The binder, an antibody Fv, covered a surface of an archaeal acylphosphatase made up largely of loops, together with part of a helix and nearby strand residues.

Target sequence: MIRAHVIFEGKVQGVYFRAFVKKISDEMGINGWVKNLSDGNVEAVFEGEKDIVEKVIERCSTEHPRAIVRNTKISWEEPEHIIGFEIKY

Starting design: VH: QVQLPESGPRLVKPSETLSLTCSVSGEPVTNKDALWTWIRQHPGKGLEWIGNILGVTFTIYSPSLKTRLTISIDTSKNQFYLRLNSATAADTAVYYCARARVGETPNGGFFFAIEVWGQGTTVTVSS VL: DIVMTQSPLSLPVTPGEPASISCRSSQSLLDSSGESLLDWYLQKPGQSPQLLIYLASNRASGVPDRFSGSGSGTYFTLKISRVEAEDVGVYYCMQTRYDQPTFGQGTKVEIK

Modelled complex:
């Protein structure tokens, strides 16, 4: 059980990117949340098994049909044991 | 020039599935700059967004319909589809398929504009 | 849900005169780039809707320059500088800033 705090940087708002992050996280059983930042980037937290969390981050960074993720900043943190995956507003 | 004729049964019985096809001509349904969209208009009322699909598999549904709703694409036929299960009289409407352009804003985001609309097809849900 | 409120709901016009329609959103439609994610559509009698204005103020291709959009944030205006008979129909604003796009209730423009 690990926690990743992630900033997705690029053209990531206005094209359902948060909904995509939630879709991938739910499919892979990863808990956390995702929200838009006022600077145009997207912030997320992922909790789960390390290999699965790393795969979720990779898929979110590369598989959205239209978003352009230019950079992904990852910080590892102590788990808070979040239940479910939530889009924050 | 993109054209989007809708087709499907015009009369659907209550509890049955409302199924519509949008045949896309003039561009591939796989176009990443397109958001393939369903919109409906109840008799004498305004427009209601139902849902869309981006790419081939990424669907976004209206929250009020999502438990009954499926939108899908067939790339070999260049078509996309609407299925609305458990139809009721409240689903009686004109249904439009549409193509929204996925455009880029100057400083780091996206926007949509619905540039092409189908002709619309009236579906009546009645006994 | 984001509520879009149009005013007036019915607008009788005299050809050659200006017309103005307003649209208010329950929340700001500004994105991080400073663009307002609001579109205007016209549905002429018996026809499918057509795009008039995107990003609050940009005319879509083929739209006459007598149509103009303005506003930002929560309040928007569509203006027709000189109404023509072909401009009759129902005008809708639509927001795309949030996940569920929502339309205004429509403004019916008709000749007096």
């Amino acid at each position: 059980m690990i926690r990743a705090h992630v900033i997705f940087e690029g053209k990531v708002q206005g094209v359902y990117f948060r909904a995509f992050v939630k879709k991938i996280s739910d499919e892979m059983g990863i808990n956390g949340w995702v929200k838009n930042l006022s600077d145009g980037n997207v912030e997320a937290v992922f909790e789960g098994e390390k290999d699965i969390v790393e795969k979720v981050i990779e898929r979110c960074s590369t598989e959205h049909p239209r978003a352009i993720v230019r950079n992904t900043k990852i910080s590892w943190e102590e788990p808070e044991h979040i239940i479910g995956f939530e889009i924050k507003y | 020039q993109v054209q989007l004729p809708e087709s499907g049964p015009r009369l659907v019985k209550p509890s049955e599935t409302l199924s519509l096809t949008c045949s896309v001509s003039g561009e591939p349904v796989t176009n990443k700059d397109a958001l393939w969209t369903w919109i409906r208009q109840h008799p004498g009322k305004g427009l209601e967004w139902i849902g869309n699909i981006l790419g081939v598999t990424f669907t976004i549904y209206s929250p009020s319909l999502k438990t009954r709703l499926t939108i899908s694409i067939d790339t070999s036929k260049n078509q996309f589809y609407l299925r609305l299960n458990s139809a009721t009289a409240a689903d009686t409407a004109v249904y439009y398929c549409a193509r929204a352009r996925v455009g880029e804003t100057p400083n780091g985001g996206f926007f949509f504009a619905i540039e092409v609309w189908g002709q619309g097809t009236t579906v009546t849900v009645s006994s | 849900d984001i509520v879009m409120t149009q005013s007036p709901l019915s607008l009788p016009v005299t050809p050659g005169e200006p017309a103005s329609i307003s649209c208010r959103s329950s929340q700001s439609l500004l994105d991080s780039s400073g663009e307002s994610l609001l579109d205007w559509y016209l549905q002429k009698p018996g026809q499918s809707p057509q795009l008039l204005i995107y990003l609050a103020s940009n005319r879509a291709s083929g739209v006459p320059d007598r149509f103009s959009g303005s506003g930002s944030g929560t309040y928007f205006t569509l203006k027709i500088s000189r109404v023509e008979a072909e401009d009759v129909g129902v005008y809708y604003c639509m927001q795309t800033r949030y996940d569920q796009p929502t339309f205004g209730q429509g403004t019916k423009v008709e000749i007096k």

Residues are numbered sequentially along each chain, not by an antibody scheme. All structures and binding effects came from computation rather than measurement.

Initially, heavy-chain F58, I60 and F112 surrounded target Y16, while heavy-chain F110 lay between the target's K11–V15 segment and R66. Heavy-chain D33 and E104 formed salt bridges with target R66, E104 also reached target K11, and light-chain D99 paired with target R18. Each candidate was built from the best design so far, the parent sequence, and compared with it.

The first candidate, heavy-chain G109->L/F110->Y, scored below the parent sequence. L109 took over most of the old phenylalanine's contacts, including its backbone hydrogen bond to target Q13, leaving Y110 against target G14 alone. This suggested a shift in the loop's register. Light-chain D99 also lost its bonds to target R18 and Y89.

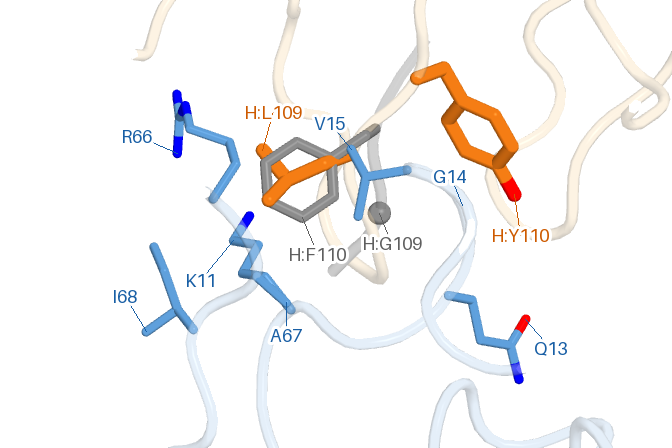
Heavy-chain G109->L/F110->Y near target K11, Q13 and R66, with old side chains gray, new ones orange and target residues blue. Each close-up shows one of several predicted models, with close polar atoms joined by dashes; the text goes by what most predictions agree on, which may be fewer bonds.

With heavy-chain N52->R/F110->L, computed binding went down sharply. The candidate could not be placed reliably, so contacts offered no explanation. N52 had only grazed target Y16, and a long, charged arginine may have crowded that region.

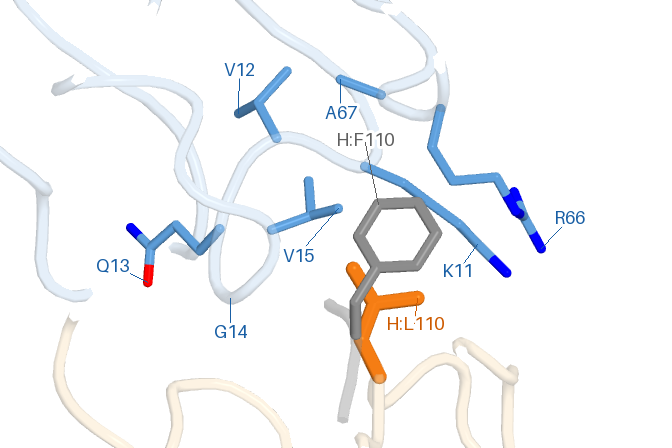
Heavy-chain F110->L, laid onto the parent's pose, near target Q13, V15 and R66.

Heavy-chain I60->L with light-chain P101->A had a negative predicted effect. Leucine still met target Y16, but alanine gave up proline's faint contact with it, and light-chain D99 lost hydrogen bonds to target Y16 and Y89. Removing the rigid proline may have loosened that light-chain loop.

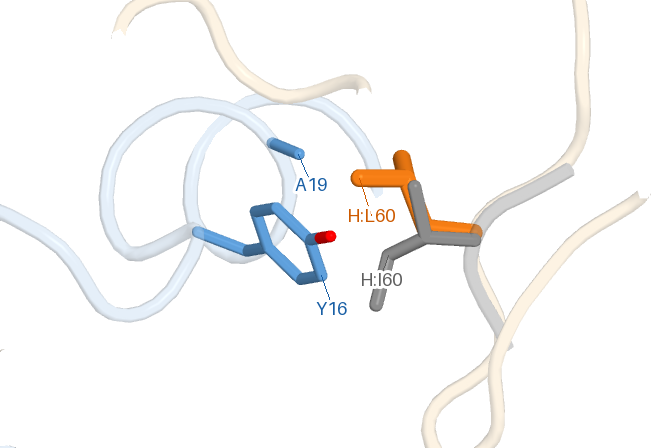
Heavy-chain I60->L beside target Y16 and A19.

Heavy-chain F110->Y/F112->I with light-chain D99->A scored below the parent sequence. Y110 made hydrogen bonds to target R66 but lost the backbone bond to Q13, while I112 stayed against target Y16. Lacking a carboxylate, A99 could keep neither the salt bridge to target R18 nor the hydrogen bond to Y89, a plausible part of the cost.

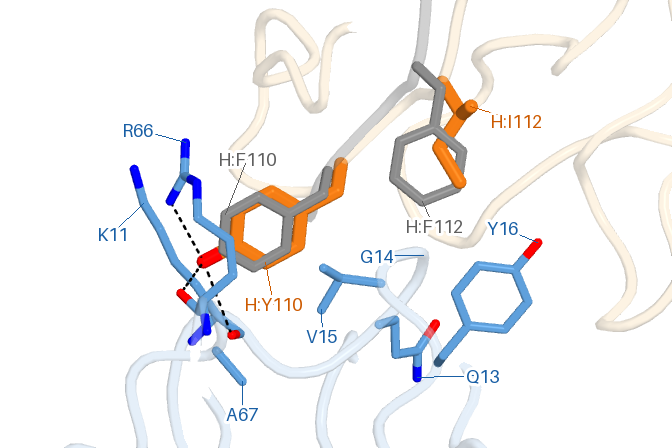
Heavy-chain F110->Y/F112->I with target Q13, Y16 and R66.

For heavy-chain F58->L/G108->K with light-chain D99->S, the predicted effect was negative. The broad F58 ring had spanned target Y16, A19, F20, K23, H64 and P65, whereas leucine reached only F20 and H64. K108 merely skimmed the surface, and S99 lost aspartate's polar bonds, so both packing and charge pairing appeared to suffer.

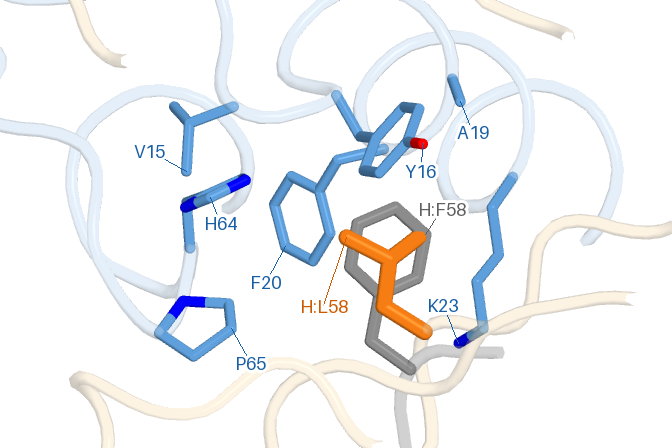
Heavy-chain F58->L among target Y16, F20, H64 and P65.

Heavy-chain I60->R/F110->V scored far below the parent sequence, and no dependable binding geometry emerged. A charge in the nonpolar packing around target Y16 could have been costly, as could a valine too short to span the space between target V15 and R66.

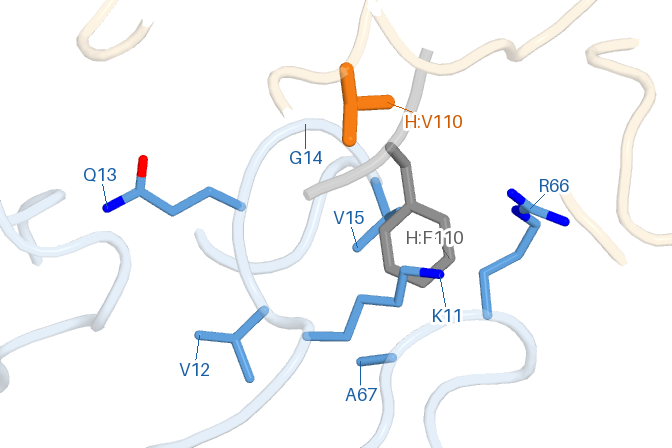
Heavy-chain F110->V near target K11, V15 and R66.

When heavy-chain I60->W was combined with light-chain S32->D, computed binding went down steeply. Tryptophan reached target A19 as well as Y16, but light-chain D99 lost its hold on Y16, and heavy-chain F110 left target A67. The bulky ring may have displaced its neighbors. D32 made only glancing contacts, and its charge may have been unwelcome near target D39.

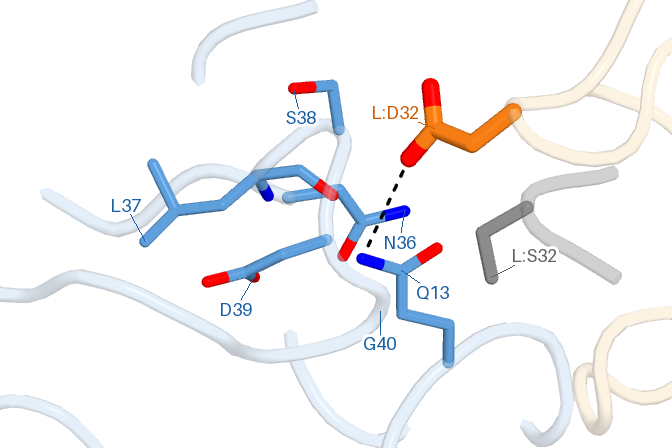
Light-chain S32->D near target Q13, S38 and D39.

Heavy-chain F110->L with light-chain R97->D had a positive predicted effect and became the parent sequence. Leucine lost target K11 but preserved the remaining packing and the backbone bond to Q13. D97 made a hydrogen bond through its backbone to target R18, where arginine had made no lasting contact; removing a positive charge near R18 plausibly helped. Heavy-chain L35 and N52 closed onto target Y16 as light-chain D99 left it. Leucine's acceptance here pointed to heavy-chain N52->R as the likelier problem in their earlier pairing.

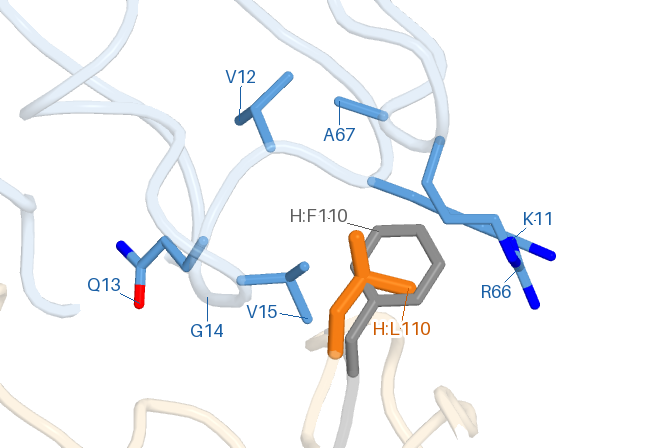
Heavy-chain F110->L beside target G14, V15, R66 and A67.

Heavy-chain L35->I/L110->A with light-chain S32->K had a strongly negative predicted effect. The original residues had rested on target Y16, the V15/R66 patch and S38, respectively. Alanine probably left that patch underfilled, but the modelled complex was too uncertain to show it.

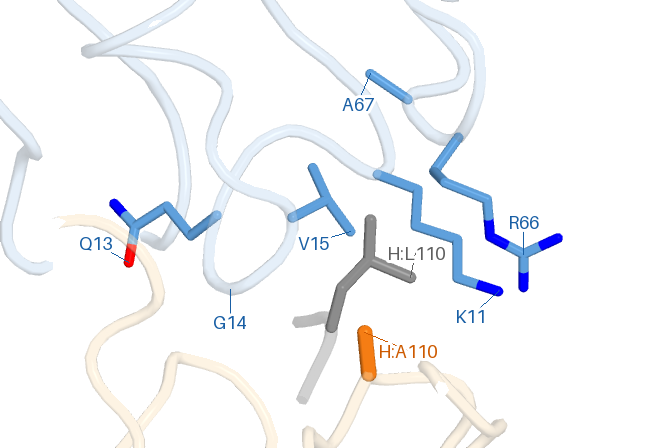
Heavy-chain L110->A with target Q13, V15 and R66.

Heavy-chain V102->I with light-chain D99->E scored about level with the parent sequence, which was retained. Isoleucine touched target V15 and R66 just as valine had. Glutamate stayed against target I87 but lacked the hydrogen bond to Y89. Together, these conservative substitutions seemed tolerated.

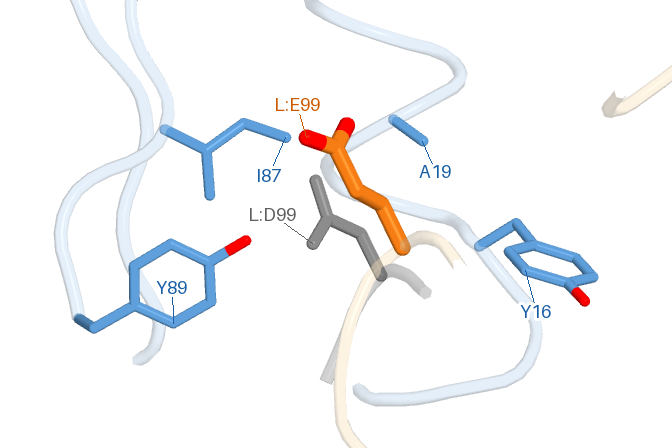
Light-chain D99->E near target I87 and Y89.

With heavy-chain I60->V and light-chain Y98->R/D99->E, computed binding went up, and all three substitutions were carried forward. The smaller V60 still met target Y16, and R98 lay against target Y89 as tyrosine had. The longer E99 added target A19 while keeping I87 and the Y89 hydrogen bond. Because glutamate had brought no evident gain in the preceding candidate, any benefit from it probably depended on its companions.

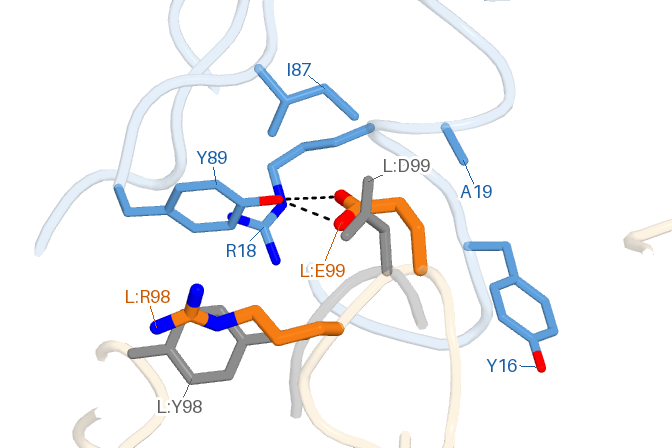
Light-chain Y98->R/D99->E with target R18, A19, I87 and Y89.

Heavy-chain V60->I/L110->Y with light-chain E99->D scored below the parent sequence. I60 kept target Y16, and Y110 added hydrogen bonds to target R66, but heavy-chain V102 lost target V15. The shorter D99 touched target Y16 in place of A19, I87 and Y89. The new hydrogen bonds apparently did not repay these losses.

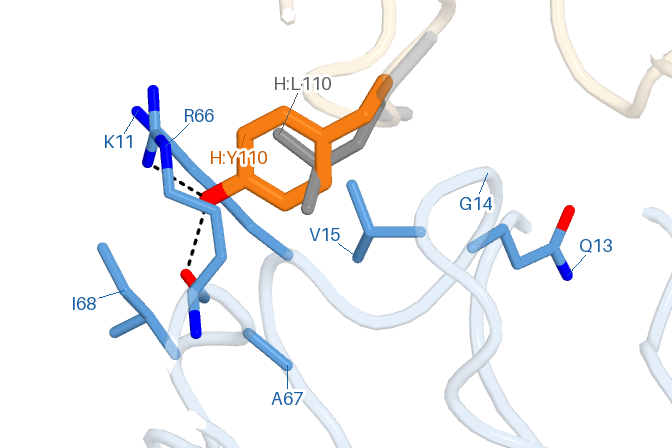
Heavy-chain L110->Y among target K11, Q13, V15 and R66.

Heavy-chain V102->W/E104->Q sent computed binding far down and left the complex without a trustworthy arrangement. Tryptophan may have been too large for valine's place against target V15 and R66, and neutral glutamine could not reproduce the salt bridge to target K11.

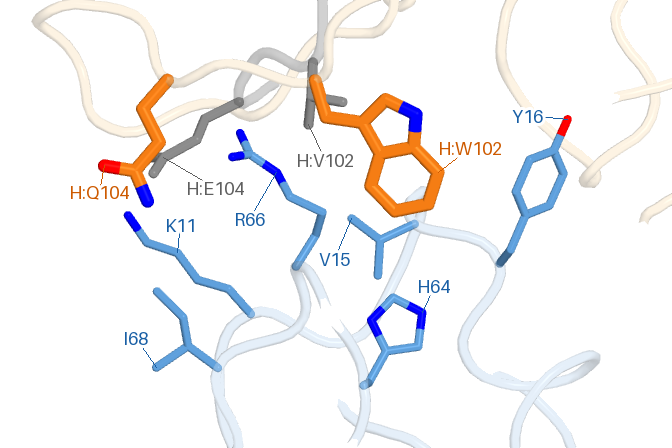
Heavy-chain V102->W/E104->Q near target K11, V15 and R66.

The predicted effect of heavy-chain N52->Y with light-chain D97->F was strongly negative. New contacts could not be assigned with confidence. In the parent sequence, the compact N52 both touched and hydrogen-bonded to target Y16, so tyrosine, like arginine before it, may not have fitted. Phenylalanine also removed a negative charge near target R18.

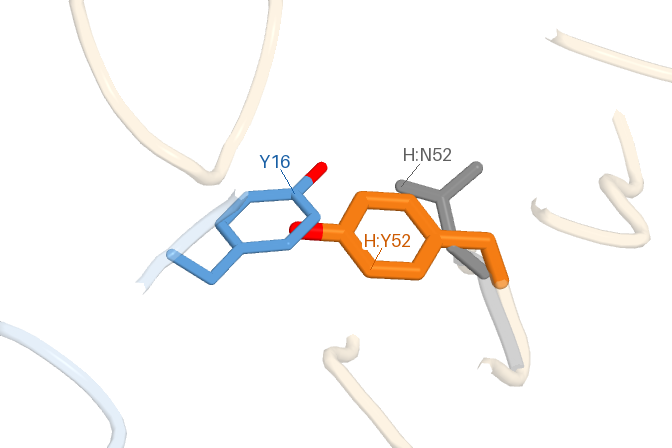
Heavy-chain N52->Y, laid onto the parent's pose, beside target Y16.

Heavy-chain G109->Q/L110->F scored above the parent sequence and replaced it. Glycine had scarcely reached target Q13, whereas glutamine hydrogen-bonded to the target backbone at G10, V12, Q13 and G40 and rested against K11. Its amide, both a donor and an acceptor, seemed well suited to exposed backbone. The restored F110 regained target K11 and kept its backbone bond to Q13, a bond that L109 had taken over in the first candidate. Neither substitution was tested alone.

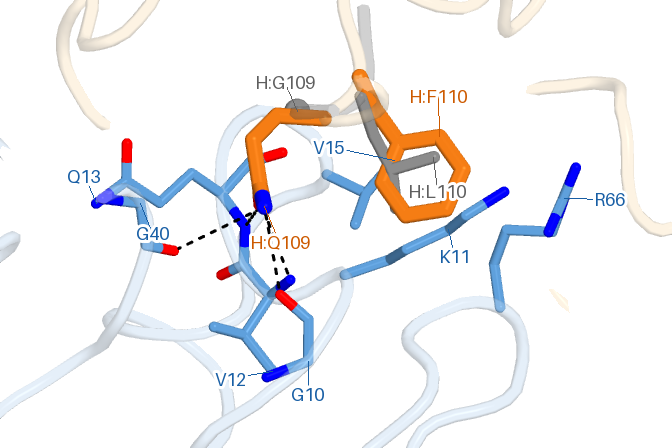
Heavy-chain G109->Q/L110->F with target G10, K11, V12, Q13 and G40.

After heavy-chain K32->R/G55->P, computed binding went down greatly, with no reliable placement of the Fv. Both original residues had only brushed the target around P65, so their contacts did not explain the drop. Proline may have forbidden a backbone shape that glycine allowed.

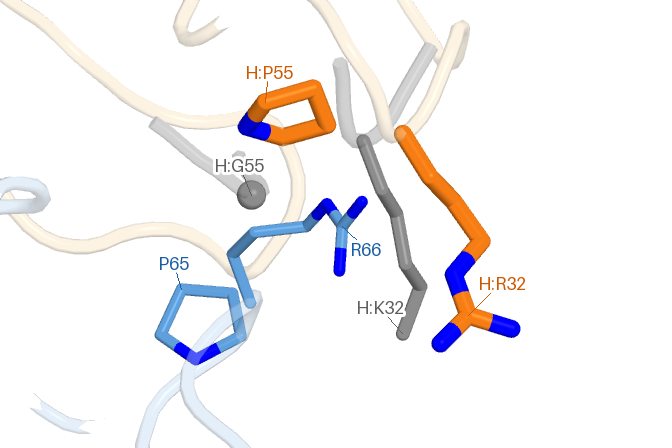
Heavy-chain K32->R/G55->P, laid onto the parent's pose, near target P65 and R66.

Heavy-chain V60->L/F110->Y had a negative predicted effect. Leucine maintained contact with target Y16, and tyrosine again hydrogen-bonded to target R66. However, heavy-chain N52 and V102 lost their packing against target Y16 and V15, and heavy-chain Q109 lost its bond to target G10. The larger side chains may have nudged their neighbors out of position.

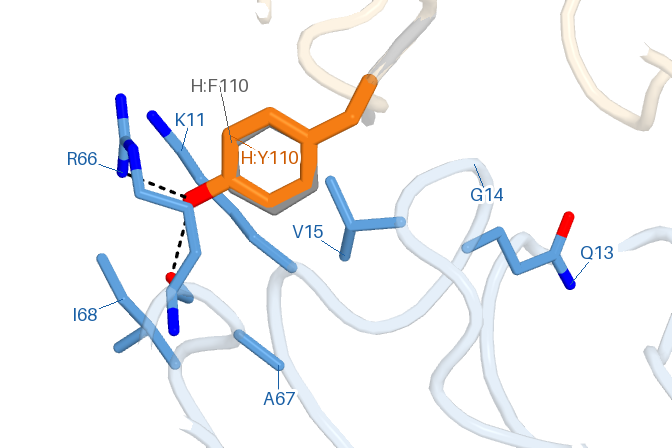
Heavy-chain F110->Y beside target Q13, V15 and R66.

Heavy-chain F112->R with light-chain R98->Q scored below the parent sequence. R112 remained against target Y16 and added a hydrogen bond to the backbone of target G14, while Q98 kept target Y89. Heavy-chain E104 gained a salt bridge to target R66, but heavy-chain Q109 lost its packing against target K11, Q13 and G40, which may have outweighed the gains.

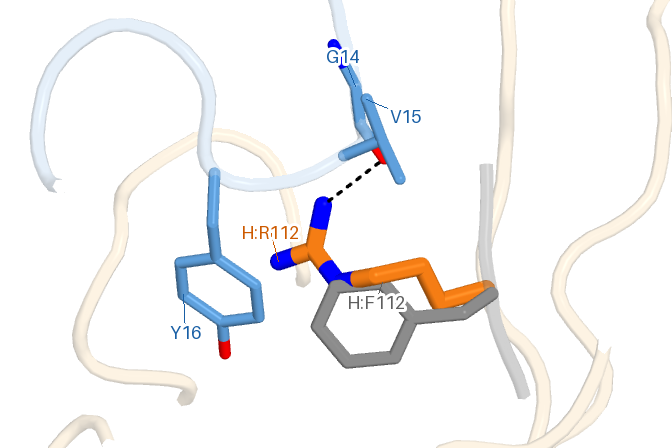
Heavy-chain F112->R with target G14, V15 and Y16.

The best design was therefore the candidate that introduced heavy-chain G109->Q/L110->F. It scored far above the starting design, and its interface was confidently predicted. With heavy-chain F110 restored, its net substitutions were heavy-chain I60->V/G109->Q and light-chain R97->D/Y98->R/D99->E.

Final design: VH: QVQLPESGPRLVKPSETLSLTCSVSGEPVTNKDALWTWIRQHPGKGLEWIGNILGVTFTVYSPSLKTRLTISIDTSKNQFYLRLNSATAADTAVYYCARARVGETPNGQFFFAIEVWGQGTTVTVSS VL: DIVMTQSPLSLPVTPGEPASISCRSSQSLLDSSGESLLDWYLQKPGQSPQLLIYLASNRASGVPDRFSGSGSGTYFTLKISRVEAEDVGVYYCMQTDREQPTFGQGTKVEIK

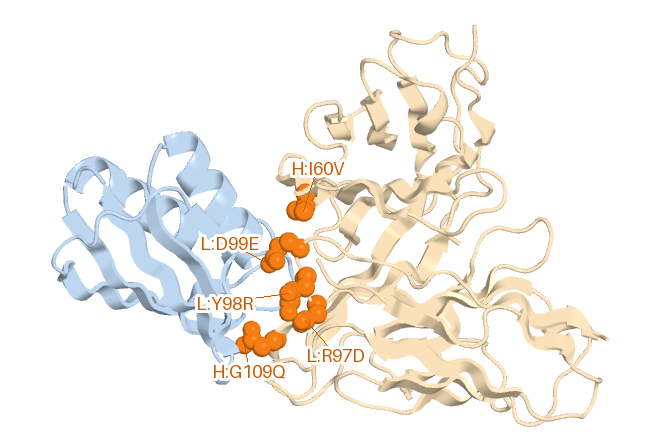
The whole final complex, with the target pale blue, the binder pale orange and side chains that differ from the start as orange spheres.

The predictions favored a binder that enclosed target Y16 without crowding it: aromatic rings at heavy-chain 58 and 112, leucine at 35, a compact hydrogen-bonding asparagine at 52 and a small branched side chain at 60. Along the target's G10–V15 segment, they favored glutamine at heavy-chain 109 to engage the backbone, phenylalanine or leucine at 110, and valine or isoleucine at 102. Acidic side chains matched the target's basic ones, with heavy-chain D33 facing R66, heavy-chain E104 facing K11, and light-chain D97 and E99 near R18. Light-chain R98 and E99 also covered target Y89.

Because substitutions always came in groups, the lessons on what to avoid were inferences. The predictions disfavored candidates with bulky residues at heavy-chain 52, 60 or 102, proline at 55, a smaller residue at 58, or no acid at heavy-chain 104 or light-chain 99. At heavy-chain 110, valine and alanine accompanied large predicted losses, and every candidate carrying tyrosine scored below its parent sequence, even when it added hydrogen bonds. What the predictions favored there was a sizable, wholly nonpolar side chain.